# Substitutions in a minibinder against Clostridium EbgC

The target was the EbgC protein from Clostridium, and the starting design was a helical minibinder of 70 residues.

Target sequence: MIIDNFKNAETYCGINKNLDLALKFLKNMDTSNLVLGKKEIPNSDSFYIYQEYTSKPLEDGKWEGHKKYIDIQYILGGCEKMGYCPIENLTPLKPYNPDTDFISLTGASDNFFNVSEGNFAIFFPQDGHMPGLAVNEIAPIKKLVFKVPVE

Starting design: QYIFSRYVETAEELMEALEEFMEEVKEEKGREPTKEELEEFAEEFYDYYGSDDQYLLTRLRRYIEEYASQ

Structure prediction before any mutation:
Amino acid sequence: MIIDNFKNAETYCGINKNLDLALKFLKNMDTSNLVLGKKEIPNSDSFYIYQEYTSKPLEDGKWEGHKKYIDIQYILGGCEKMGYCPIENLTPLKPYNPDTDFISLTGASDNFFNVSEGNFAIFFPQDGHMPGLAVNEIAPIKKLVFKVPVE
Amino acid sequence: QYIFSRYVETAEELMEALEEFMEEVKEEKGREPTKEELEEFAEEFYDYYGSDDQYLLTRLRRYIEEYASQ
């Protein structure tokens, strides 16, 4: 799991070639006129999703995981609290959904981080995560989620 | 009951799936769906797709609030 300011994104190059391409794409991206929803990245099996939503209280948080994709979660507006727990320390609630690359999980962790505008998190398949949480009060969030193939 | 019989990628597809659900409730119960029944649809959508489709969930929840206010 990685959490940092996007100005430091080059520090994380060399881990995965698809991740390198996605980070480069995000660095050069024009974010002034984004359209909600899923967009393909040219010449790549990666894609991104532009999201606008309202954060939620911790009691409504849900642990999740992925097997096929690495997540880059970049905050364009607001501040979102995100939970982290090694996926091996969480218990699946339902079988892995291969159609959506989704694992719903239950468990407890003390590892919660505030990710503000211009900052990002990277979650790999071993990283259980709980996104979308309010820092203090429920507030608007603008987020880019990149789905980056592990292979 | 698994209510997603097809893959959903767009707001239009989500609204079509919601309309199908609403017709099933009408046929089964002989009335319009309640807000609570529509919120169950939204929860099942999240349980299937996760947070990657949060923007569709936001649009869906907005529709449910407007529906309940009529």

The binder met the target mainly through its second and third helices and the loop between them. On helix 2, Glu43 and Asp47 paired with target lysines, and Tyr48 lay against the target's Asn97 and Thr100. In the loop, Ser51 hydrogen-bonded to the target's Gln51 and Glu64, and Asp52 formed a salt bridge with its Lys147. On helix 3, Gln54, Tyr55 and Thr58 rested on the target strand running from Ile49 to Thr54.

All structures and outcomes here were computed, and none was confirmed by experiment. Each new design was made from, and compared with, the best one so far, called the working design.

## Glu43Arg/Ser51Lys

Predicted binding was weaker with Glu43Arg/Ser51Lys, and the binder could not be placed reliably. Arginine put a positive charge where Glu43 had paired with the target's Lys62, and lysine replaced the small serine bonded to the target's Glu64. Repulsion, crowding or both may have been responsible.

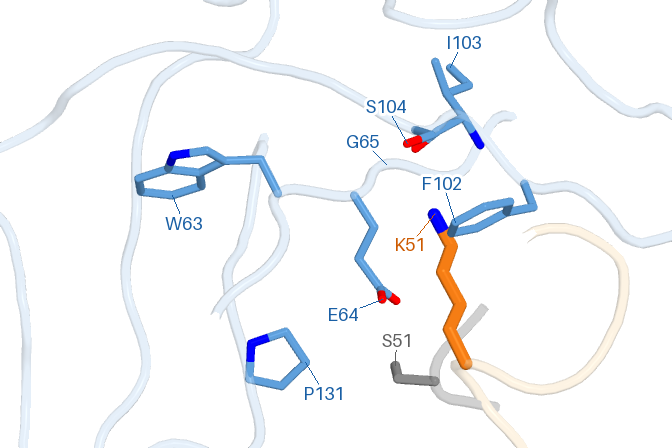
Ser51Lys laid onto the earlier pose near target Trp63, Glu64 and Phe102, with the old side chain gray, the new one orange and target residues blue. Here and below, any dashes link polar atoms that lie close in one sampled model; the text goes by what most predictions agree on, which may be fewer bonds.

## Gln54Met

The modelled interface improved with Gln54Met. Like glutamine, methionine lay against the target's Tyr53, but its nonpolar side chain probably suited the aromatic ring better. The backbones of Met54 and Tyr55 also gained hydrogen bonds to the target's Gln51, and binder Tyr46 reached target Phe102. This became the working design.

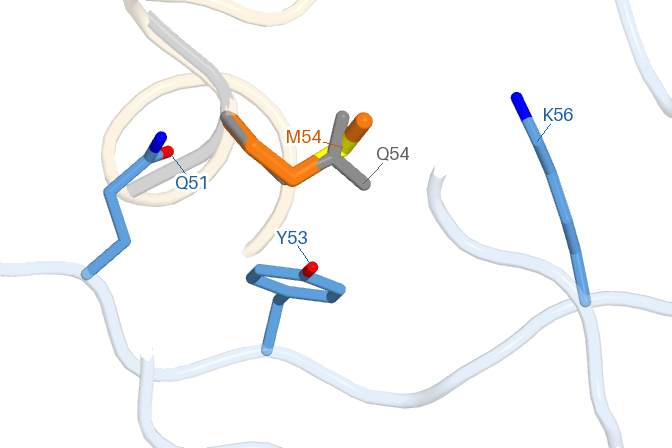
Gln54Met with target Gln51, Tyr53 and Lys56.

## Glu37Asp

Glu37Asp was predicted to be harmless but brought no gain. Neither acid at this helix 2 position made lasting contact with the target, and the substitution was not kept.

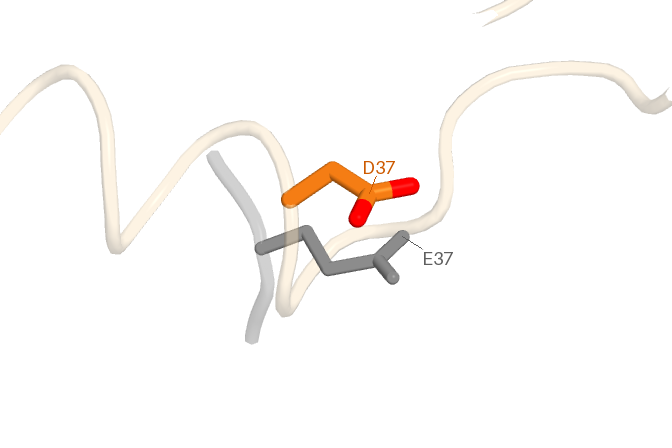
Glu37Asp, with no target residue near enough to draw.

## Glu40Gln/Tyr48Asp/Tyr55Pro

Glu40Gln/Tyr48Asp/Tyr55Pro was predicted to impair binding severely, leaving no dependable model of the complex. Glu40 had lain outside the interface, but Tyr48 had engaged the target's Asn97, Asp99 and Thr100, and Tyr55 had covered its Leu36, Gly37, Ile49 and Gln51. Losing these rings probably removed much of the packing, although their separate effects could not be told apart.

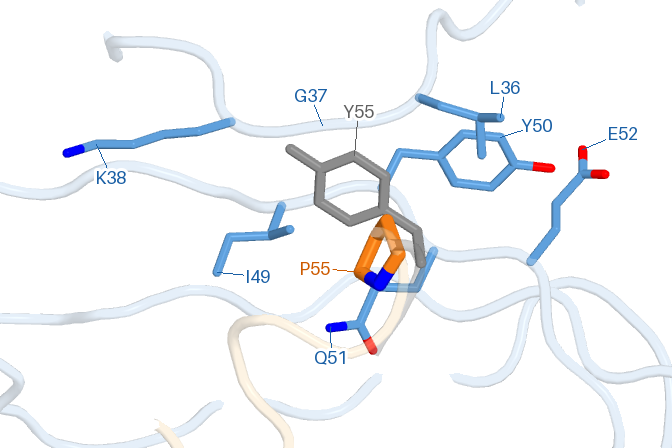
Tyr55Pro with target Leu36, Gly37, Ile49 and Gln51.

## Tyr7Lys/Glu43Asp/Asp53Leu

The calculation strongly disfavored Tyr7Lys/Glu43Asp/Asp53Leu, and the binder's position became uncertain. Tyr7 had rested on the target's Thr100, Glu43 had paired with its Lys62, and Asp53 had only grazed its Gln51. A shorter acid at position 43 might reach the lysine less easily, but these contacts did not single out a cause.

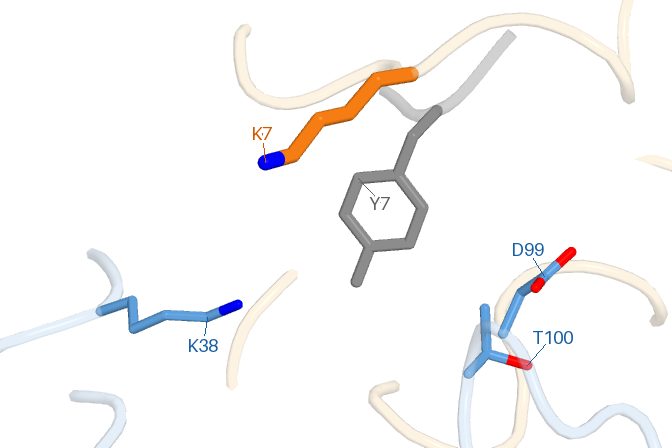
Tyr7Lys laid onto the earlier pose near target Lys38, Asp99 and Thr100.

## Glu43Asp/Tyr46Glu/Gly50Ala

With Glu43Asp/Tyr46Glu/Gly50Ala the modelled interface deteriorated, and no trustworthy placement emerged. Tyr46 had leaned on the target's Lys62 and Phe102 and hydrogen-bonded to its Glu64, so glutamate removed a ring and probably brought like charges together. Shortening Glu43 and adding a methyl group at the loop glycine could also have contributed.

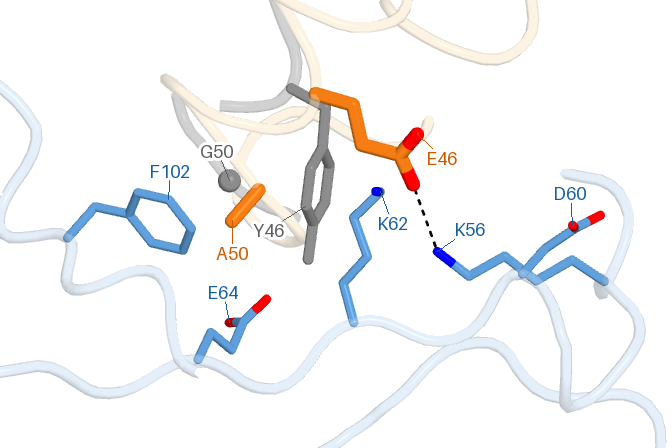
Tyr46Glu and Gly50Ala with target Lys56, Lys62, Glu64 and Phe102.

## Asp47Asn/Thr58Glu

Asp47Asn/Thr58Glu was predicted to improve binding. Asn47 still lay against the target's Lys94 but gave up the salt bridge. Glu58 kept threonine's contact with the target's Tyr53 and added hydrogen bonds to the backbone and side chain of its Thr54. The longer reach at position 58 was a plausible source of the gain, and both substitutions were carried forward.

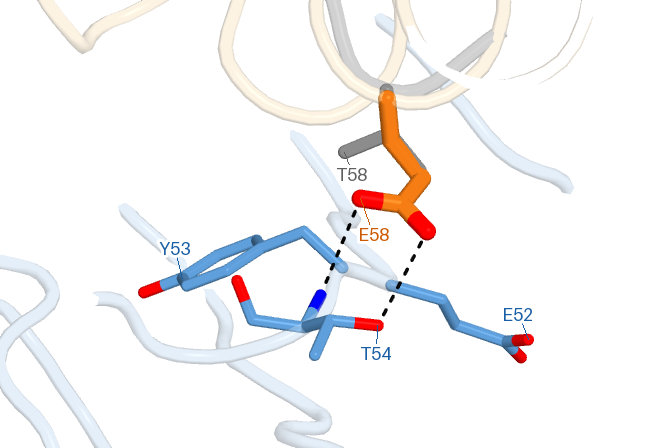
Thr58Glu with target Glu52, Tyr53 and Thr54.

## Tyr48His/Gly50Leu

Predicted binding was far weaker for Tyr48His/Gly50Leu, which could not be docked with any certainty. Histidine shortened the side chain that had met the target's Asn97, Asp99 and Thr100. Gly50 had only brushed the target's Glu64 and Phe102, but glycine needs little room and permits backbone turns that leucine resists. Either substitution could have unsettled the fit.

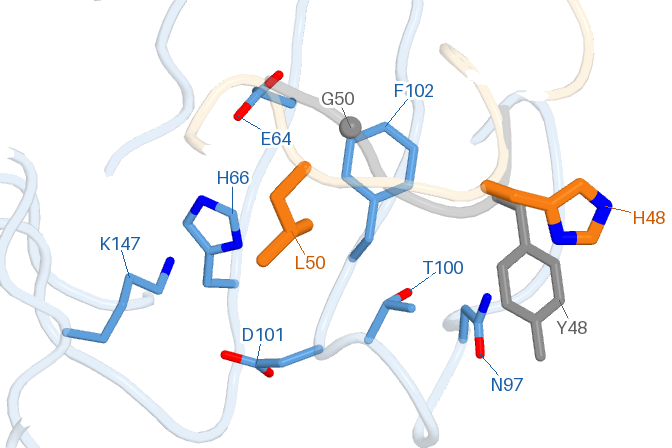
Tyr48His and Gly50Leu laid onto the earlier pose near target Glu64, Asn97, Thr100 and Phe102.

## Tyr48His/Asp53Ala

The calculation favored Tyr48His/Asp53Ala, and it became the working design. His48 hydrogen-bonded to the target's Asn97 and kept the backbone bond to Thr100, while losing the bond to Asp99. Ala53, like aspartate, scarcely met the target's Gln51, and binder Tyr46 switched its hydrogen bond from target Glu64 to Lys56. Neither substitution could be credited alone, but the tolerance of histidine here pointed to Leu50 as the likelier problem in the previous design.

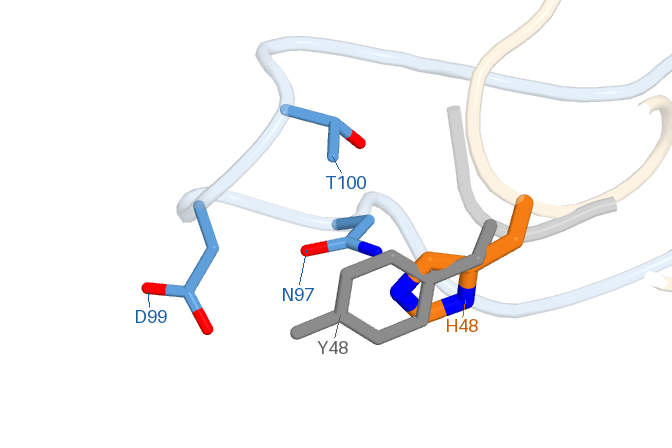
Tyr48His with target Asn97, Asp99 and Thr100.

## Tyr46Phe/Asp52Glu

Tyr46Phe/Asp52Glu was predicted to be very harmful, and the complex was no longer modelled reliably. Phenylalanine lacked the hydroxyl that had bonded to the target's Lys56. Asp52 had fitted against the target's Ile49 and paired with Lys147, close to the acidic Asp71. Glutamate kept the charge, but its extra length may have been hard to accommodate there.

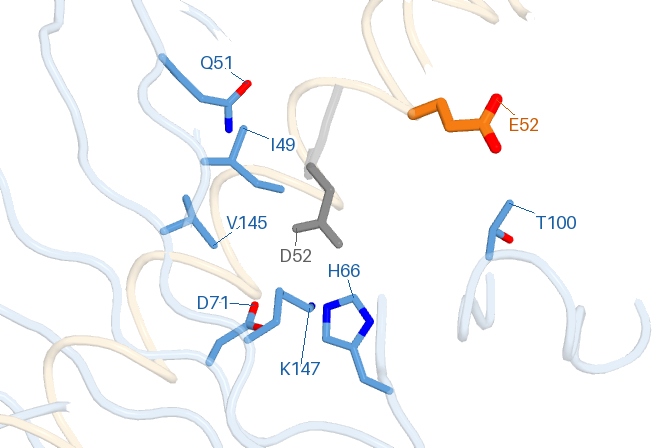
Asp52Glu laid onto the earlier pose near target Ile49, Asp71 and Lys147.

## Glu9Lys/Gly50Arg

The modelled interface deteriorated sharply with Glu9Lys/Gly50Arg, and the binder found no settled position. Lysine reversed the charge that had paired with the target's Lys38, and arginine put a long side chain beside the target's Glu64 and Phe102. Every replacement of Gly50 had now come in a disfavored design, suggesting a need for glycine, though none was tested alone.

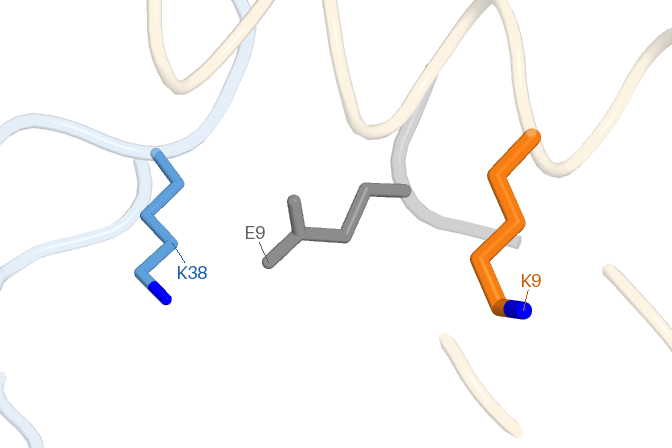
Glu9Lys laid onto the earlier pose near target Lys38.

## Ile3Asp/Tyr7Pro/Leu57His

Predicted binding was stronger with Ile3Asp/Tyr7Pro/Leu57His, and all three were kept. Positions 3 and 57 made no lasting target contact before or after, Pro7 lost tyrosine's faint contact with the target's Asp99 and Thr100, and the salt bridge from binder Glu9 to target Lys38 disappeared. The contacts did not explain the gain, but they suggested that this bridge was dispensable.

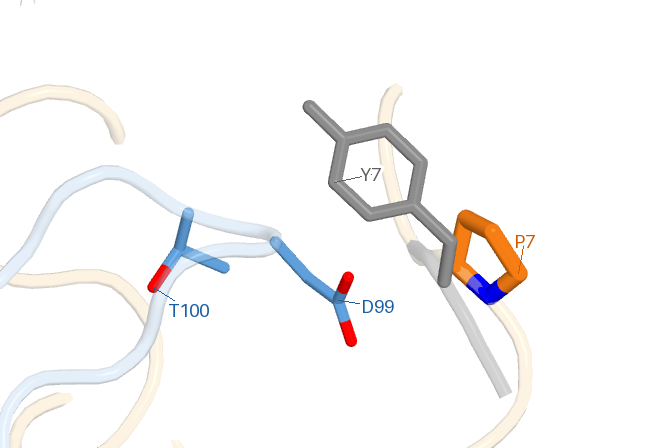
Tyr7Pro with target Asp99 and Thr100.

## Glu43Met/Asn47Asp/Asp52Ser

Glu43Met/Asn47Asp/Asp52Ser was predicted to impair binding. Met43 hardly reached the target's Lys62, and Ser52 offered its Lys147 a hydrogen bond in place of a salt bridge while losing contact with Ile49. Asp47 restored the salt bridge to the target's Lys94, but this apparently could not offset the losses.

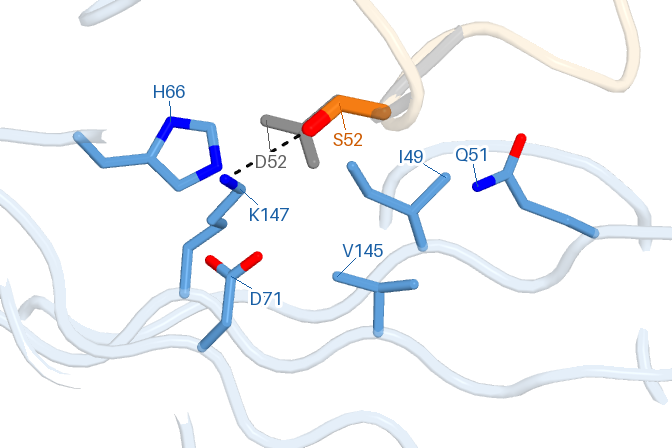
Asp52Ser with target Ile49, Asp71 and Lys147.

## Tyr55Pro

On its own, Tyr55Pro was predicted to be harmful. Proline still touched the target's Gln51 but left Leu36, Gly37 and Ile49 uncovered, and it had no backbone NH to donate a hydrogen bond. Elsewhere, binder Glu43, Tyr46 and Met54 lost polar contacts while Asn47 and Asp52 gained some, suggesting a shift of the whole interface. Tyrosine's broad ring and free backbone NH both seemed to suit this site.

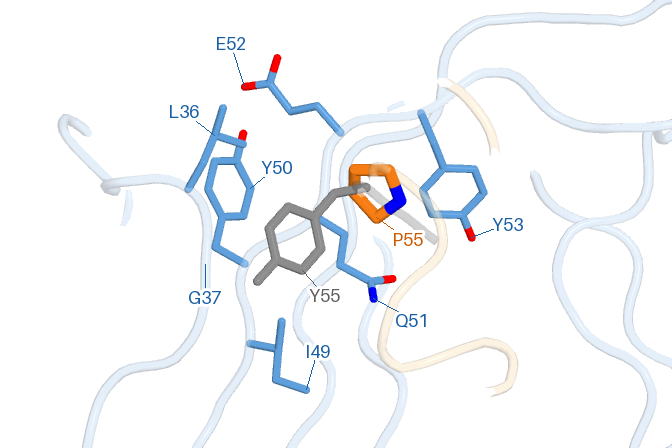
Tyr55Pro with target Leu36, Gly37, Ile49, Gln51 and Tyr53.

## Ser5Lys/Met54Arg/Tyr55Pro

Ser5Lys/Met54Arg/Tyr55Pro made predicted binding much weaker. Position 5 stayed clear of the target, and Pro55 only skimmed it. Arg54 still met the target's Gln51 and Tyr53, but lost methionine's contacts with Pro131 and Gly132 and carried a positive charge close to Lys56 and Lys143. Binder Tyr46 and Glu58 also lost their hydrogen bonds. The drop exceeded that for Tyr55Pro alone, plausibly because of repulsion at Arg54.

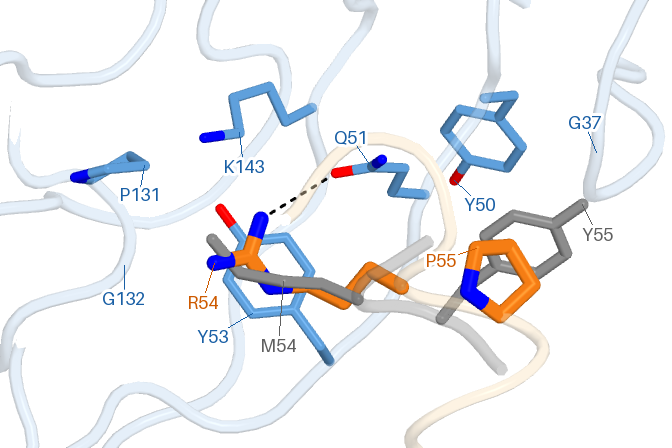
Met54Arg and Tyr55Pro with target Gln51, Tyr53, Pro131 and Lys143.

## Glu44Asp/Tyr46Trp

Predicted binding was essentially unchanged by Glu44Asp/Tyr46Trp, so the working design stood. Position 44 had no lasting target contact. Trp46 lay against the target's Lys62 but lost the hydrogen bond to Lys56, while binder Asn47 settled against target Lys94. The tyrosine hydroxyl thus seemed expendable, making Asp52Glu the likelier cause of the earlier loss with Tyr46Phe/Asp52Glu.

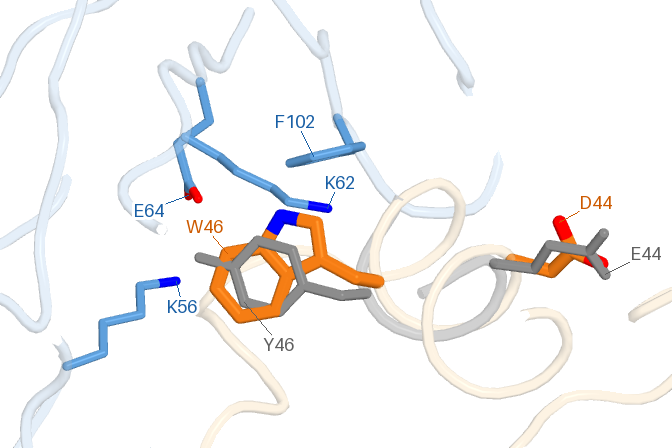
Tyr46Trp and Glu44Asp with target Lys56, Lys62, Glu64 and Phe102.

## Asp52Thr/Arg61Ser

Asp52Thr/Arg61Ser was heavily disfavored by the calculation, which gave no reliable arrangement of the two chains. Threonine removed the charge that had paired with the target's Lys147, and serine was probably too short to replace the hydrogen bond from Arg61 to the backbone of target Thr54. Either loss could have mattered.

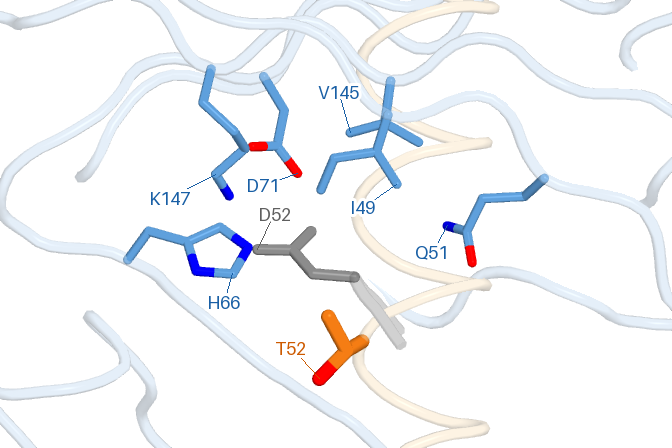
Asp52Thr laid onto the earlier pose near target Ile49, Asp71 and Lys147.

## Glu32Pro/Glu58Asn

The modelled interface was about as good with Glu32Pro/Glu58Asn, and the pair was not adopted. Position 32 remained outside the interface. Asn58 kept the contact with the target's Tyr53 and the bond to the Thr54 backbone, losing the bond to that residue's side chain. Elsewhere, binder Tyr55 lost contact with target Ile49, while Glu9 and Asp52 regained bonds to target Lys38 and Gln51, respectively. A negative charge at position 58 appeared unnecessary.

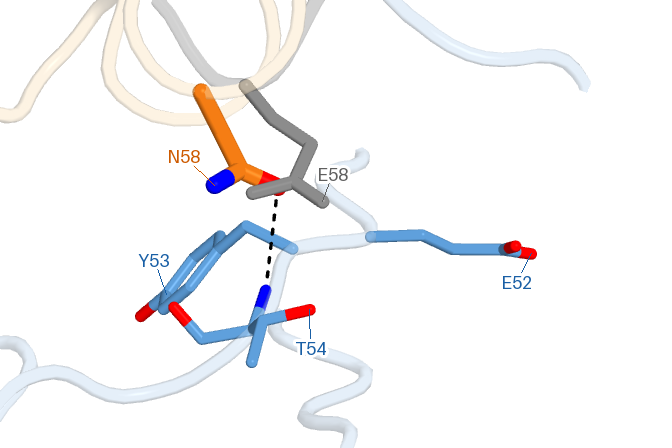
Glu58Asn with target Glu52, Tyr53 and Thr54.

## The final design

The best design overall carried Ile3Asp/Tyr7Pro/Asp47Asn/Tyr48His/Asp53Ala/Gln54Met/Leu57His/Thr58Glu. Its predicted binding was far stronger than that of the starting design, and its interface was modelled with confidence.

Final sequence: QYDFSRPVETAEELMEALEEFMEEVKEEKGREPTKEELEEFAEEFYNHYGSDAMYLHERLRRYIEEYASQ

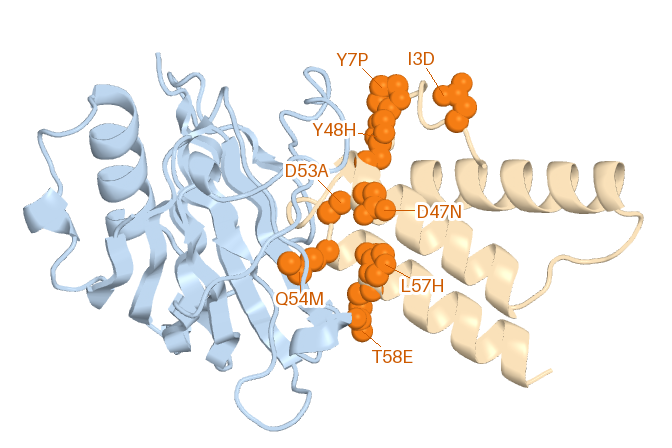
The whole final complex, with the target pale blue, the binder pale orange and the side chains that differ from the start as orange spheres.

## What this target wants from a binder

The predictions favored close packing of helix 3 along the target's strand. The clearest evidence, from single substitutions, was for methionine at binder position 54, against target Tyr53, Pro131 and Gly132, and for tyrosine at 55, over target Leu36, Gly37, Ile49 and Gln51. Glutamate or asparagine at 58, together with Arg61, supplied hydrogen bonds to the backbone of target Thr54.

In the binder's loop, the favored designs kept Gly50, a small Ser51 bonded to target Gln51 and Glu64, and Asp52 paired with target Lys147. On helix 2, they had glutamate at 43 and a large aromatic residue at 46, both meeting target Lys62, and a polar ring at 48 beside target Asn97 and Thr100. Salt bridges to target Lys38 and Lys94 appeared optional.

The predictions argued against proline at binder position 55. More tentatively, because these substitutions came in combinations, they also disfavored positive charge at 43 or 54, acids at 46 or 48, larger side chains at 50 or 51, and any replacement tried for Glu43 or Asp52, even by the other acid.